The target was a PID domain-containing protein from an unclassified Rotaria.

Target sequence: MSEHPATTTTTSLSTKEDEVNNNTTLSNSLKGKKFEGDGLRFKGKLIGTEDLSVDRDEKLCLDSMLKLKAAVRTRGEHKQRIQLKLTMIAVKIIDDATKKEIVNHELDRISFVVIDPRDLHAFGYIYNTSDDRHQFWAIKTERPAAMTVIKLKELFDLIFEQFTNAETAKEVGQTVVTRTHPLPPSLSQPKESSLARTTAKEN

Starting minibinder: EDEEDEEDRELARSGARQFNRSYEKRRKKVQKMLRKIIRMRREGAPREEIMKAIKRFRKILREFPGLFGDELEIAEEIFEKIEE

All structures and effects described here were predicted by computer and judged at the interface, not measured.

The first mutant was N20Q+E80L. N20, in the binder's first helix, lay against target F112 and hydrogen-bonded to the backbone of target V113, while E80 in the third helix had no stable contact. The double substitution reduced predicted affinity. The mutant could not be placed reliably on the target. Glutamine's extra methylene may have put the amide out of register with the strand, though E80L could also have contributed.

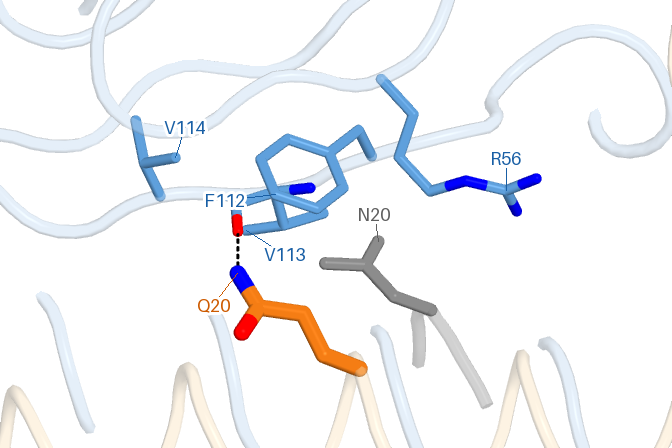
N20Q near target R56, F112, V113 and V114, with the old side chain gray, the new one orange and target residues blue. Dashes in these pictures mark polar contacts in a single prediction; only those that persist from model to model count as bonds in the text.

G66P+D70P changed a loop glycine that grazed target D108 and R109, and a third-helix aspartate with no lasting contact. Predicted binding dropped, and the binding mode became uncertain. Proline restricts the backbone and cannot donate an amide hydrogen bond, so either mutation could have distorted the loop or the helix after it.

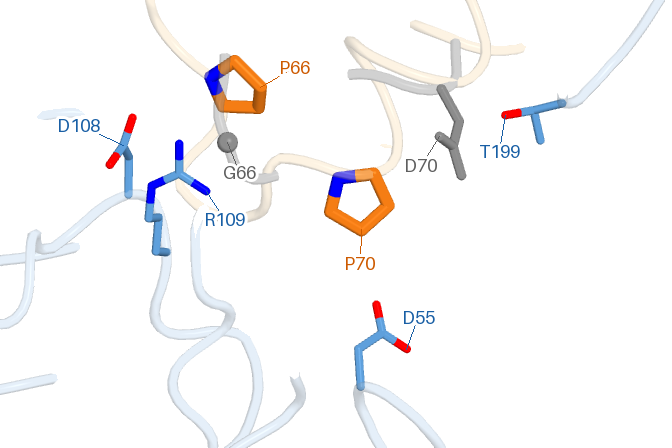
G66P+D70P laid onto the parent's pose, with target D55, D108 and R109.

D5M replaced an aspartate near the binder's N-terminus that touched target L120. The complex was predicted to form about as readily as the parent's. The methionine found no steady partner, and in a shifted pose binder D8 also left L120 while binder E24 settled against target R56. These N-terminal contacts were probably peripheral.

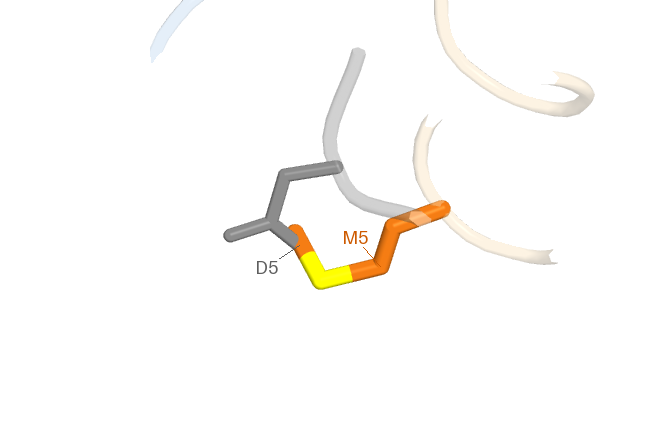
D5M, with the old binder laid onto the new pose and no target residue close enough to draw.

Next came A16I, at a first-helix alanine resting on target V113. Relative to the parent, modelled binding deteriorated. No trustworthy pose emerged. A plausible reading is that the helix ran too close to the target strand here to admit a bulky, β-branched side chain.

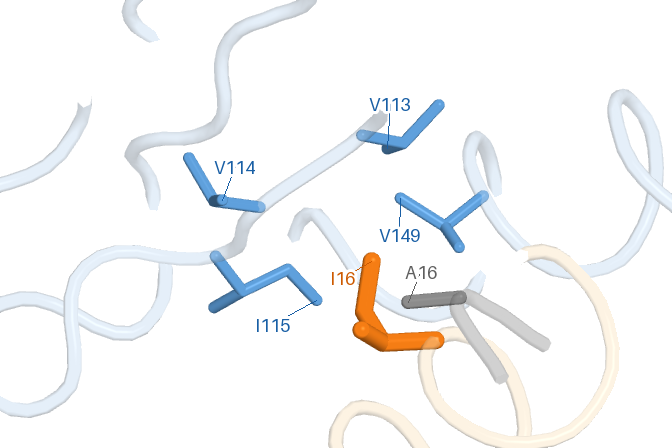
A16I with target V113, V114, I115 and V149.

K59R+E63R changed two residues in the second helix. K59 only brushed target F163 and E167, and E63 lay against F163. This pair greatly enhanced predicted affinity, and the mutant became the parent. R59 formed a salt bridge with target E167, despite the like charge of target K170 nearby, and R63 kept the F163 contact. As the pose shifted, binder L67 traded target D108 for F160, and binder I60 lost touch with E167.

Arginine's long reach and flat guanidinium group suit both carboxylates and aromatic rings, and removing E63 may have eased repulsion from the acidic target surface. Neither mutation was tested alone, so the credit was shared.

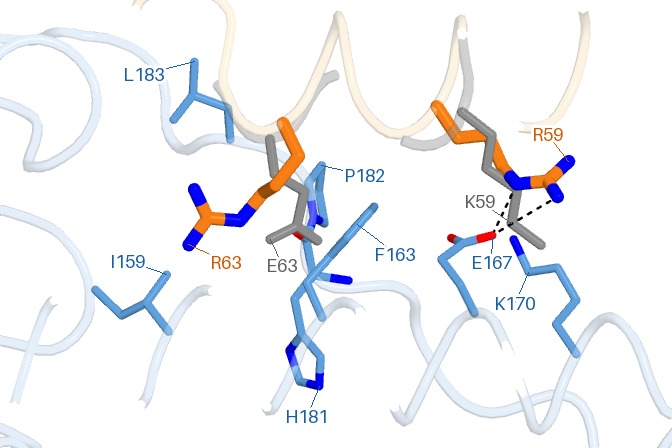
K59R+E63R with target I159, F163, E167 and K170.

In R9M+N20T, binder R9 had been touching target L120, and N20 still held F112 and the V113 backbone. Predicted binding fell sharply, leaving no dependable pose. Threonine is shorter than asparagine and lacks its amide, so it may have missed the strand hydrogen bond. The part played by R9M could not be separated out.

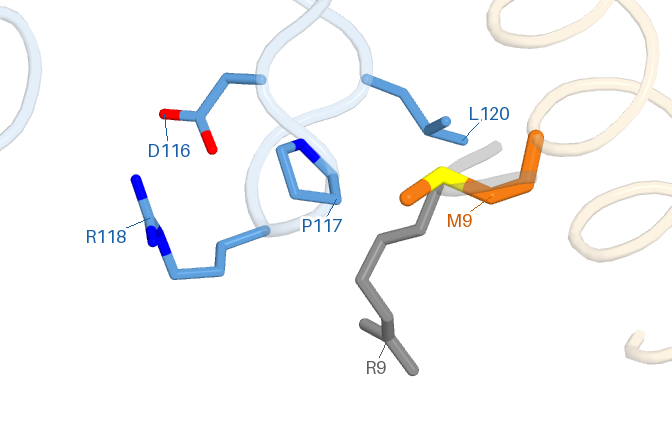
R9M with target D116, P117, R118 and L120.

R63K+G66A altered the arginine lying on target F163 and the loop glycine, whose backbone now hydrogen-bonded to target D108. The complex was predicted to form far less readily. K63 kept F163 and even gained a salt bridge to D108, but A66 lost the backbone bond and only skimmed target S111, while binder Y23 came off target I110. The loop may have needed glycine's conformational freedom, or lysine may have covered the ring less well. Either way, the new salt bridge did not compensate.

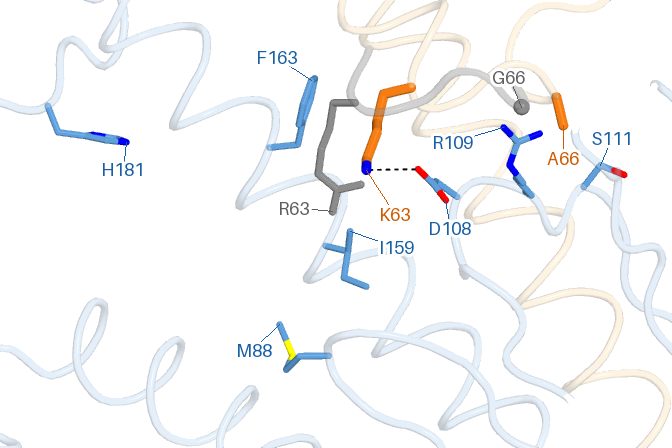
R63K+G66A with target D108, R109, S111, I159 and F163.

K29Y changed a first-helix lysine that leaned on target F160. Modelled binding improved, and Y29 was carried into the new parent. The tyrosine touched the same phenylalanine, so the likely gain was in the quality of the contact: a rigid ring can bury more of an aromatic neighbour than a flexible, charged lysine does.

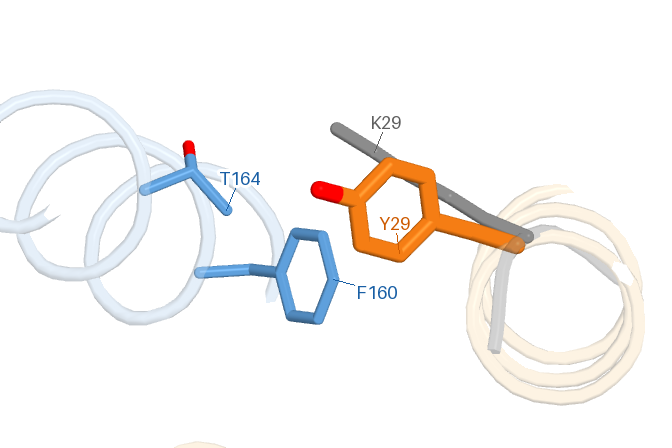
K29Y with target F160 and T164, the old binder laid onto the new pose.

A16L returned to the alanine facing the strand, which in this parent sat on target V114. The substitution lowered predicted affinity. The leucine made only glancing contact with target I115, and the binder moved. Its A12 lost I115, Q18 lost K153 and F19 lost I110, although L11, F19 and P65 found new partners in target P144, V149 and D108, respectively. As with isoleucine, the side chain seemed too large for the space.

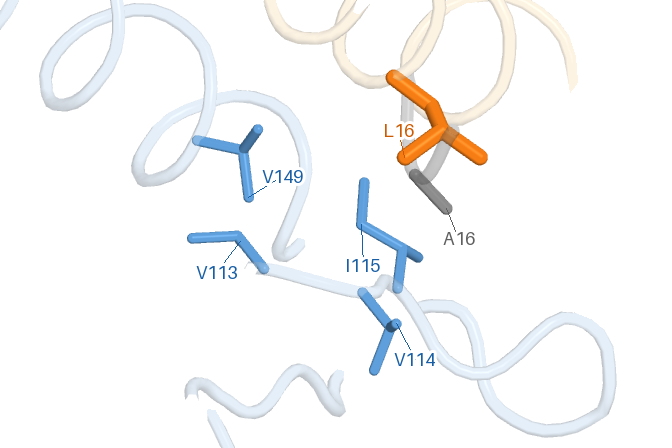
A16L with target V113, V114, I115 and V149.

N20L+D70A removed the asparagine that contacted target F112 and the V113 backbone, and whose own backbone now hydrogen-bonded to target R56. Binder D70 still had no regular partner. Predicted binding dropped steeply, and the mutant had no credible placement. Leucine cannot hydrogen-bond through its side chain. All three replacements of N20 had now fared similarly, which pointed to the asparagine, although each came with a second mutation.

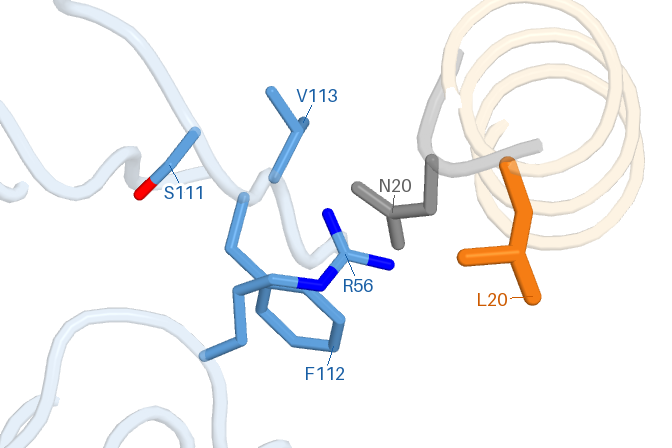
N20L laid onto the parent's pose, with target R56, S111, F112 and V113.

E84Q neutralized the side chain of the binder's C-terminal residue, which had no steady contact with the target. The complex was expected to form about as readily as before. Q84 also stayed clear, and although the pose moved and binder S22 lost target K153, the charge at this end apparently mattered little.

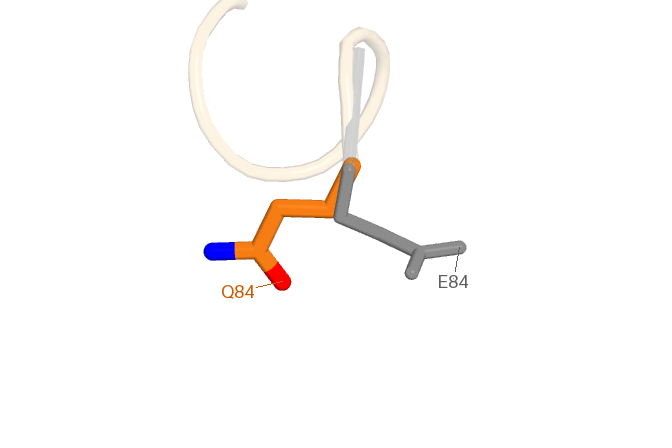
E84Q, with the old binder laid onto the new pose and no target residue within drawing range.

A16P+D70Q combined another change to the alanine on target V114 with one at the non-contacting D70. Modelled binding persisted essentially unchanged, so the parent was kept. P16 nestled among target V113, V114, I115 and V149, while Q70 remained unengaged. The pose shifted, costing binder S22 its contact with target K153 and binder R27 its salt bridge to target D55. Proline's compact ring apparently fitted where leucine and isoleucine did not, with the extra contacts perhaps offsetting those losses and any helix strain.

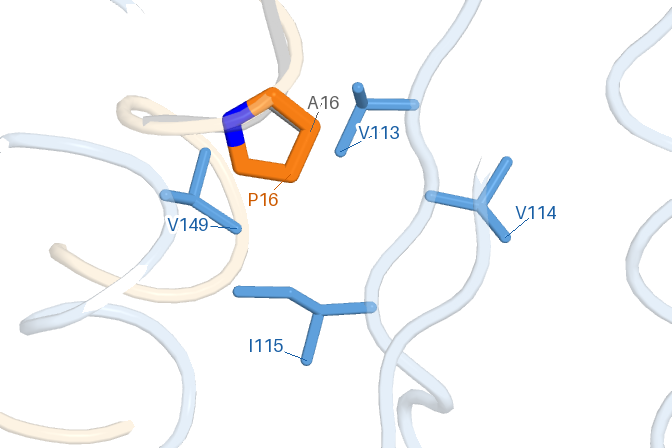
A16P with target V113, V114, I115 and V149.

In R26M+D70K, the first-helix arginine had lain across target F156 and F160 and formed a salt bridge with D157, whereas D70 had no stable partner. The pair greatly reduced predicted affinity. M26 retained only F160, and K70 grazed target D132. In the altered pose, binder L11, A12 and A16 gained contacts with target I150, A146 and V113, respectively, and S22 lost K153. Losing F156 and D157 together may have hurt, as may the charge reversal at 70, but the contacts did not single out a cause.

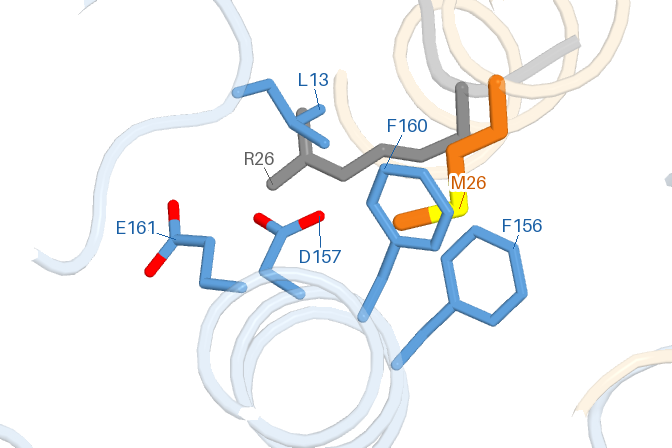
R26M with target F156, D157, F160 and E161.

D8S+A45L changed a first-helix aspartate at the fringe of target L120 and a loop alanine that made no steady contact. Predicted binding stayed level. S8 touched L120 just as lightly and L45 found no partner, as might be expected of positions outside the core interface.

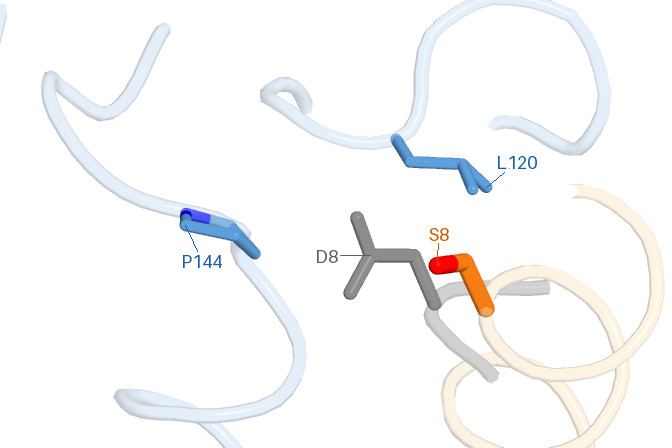
D8S with target L120 and P144.

R26A+I60L replaced the arginine spanning target F156, D157 and F160, along with a second-helix isoleucine resting on target F163. The complex was predicted to form more readily, and both mutations were kept. A26 touched both F156 and F160 without the salt bridge, and L60 stayed on F163. The pose shifted, dropping the contacts of binder N20 with target R56, S22 with K153 and R27 with D55.

Alanine may have let the helix sit snugly against the two rings, and leucine may have fitted F163 better, but neither was isolated. The D157 salt bridge was evidently dispensable here, so its loss alone was an unlikely explanation for R26M+D70K.

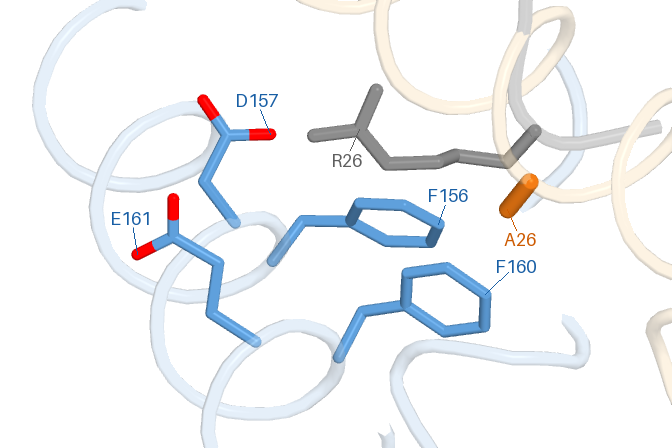
R26A with target F156, D157, F160 and E161.

That mutant was the best overall. It carried R26A+K29Y+K59R+I60L+E63R, had a confidently modelled interface and was predicted to bind far better than the starting design.

Final sequence: EDEEDEEDRELARSGARQFNRSYEKARKYVQKMLRKIIRMRREGAPREEIMKAIKRFRRLLRRFPGLFGDELEIAEEIFEKIEE

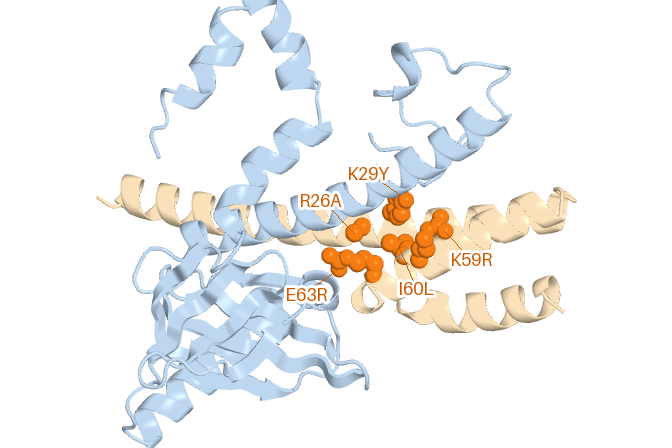
The whole final complex, with the target pale blue, the binder pale orange and side chains that differ from the start as orange spheres.

Taken together, the predictions favored a binder that covered the target's aromatic helix face at F156, F160 and F163 while gripping the strand from S111 to I115. On the aromatic face, that meant a tyrosine at binder position 29, reaching F160 and T164, and the combination of a small A26 with L60. Binder F19, Y23, F64 and L67 supplied much of the remaining hydrophobic contact but were never mutated. The arginine pair at 59 and 63, facing target E167 and F163, gave the largest predicted gain.

Along the strand, the predictions favored a compact residue at binder position 16 and asparagine at 20 for the V113 backbone. They also favored keeping glycine at 66 beside target D108, though the evidence for 20 and 66 came only from double mutants. The things to avoid were bulky side chains at 16, prolines around the loop at 66 and 70, and the combinations R63K+G66A and R26M+D70K. The mutations tried at 5, 8, 45 and 84 made little predicted difference.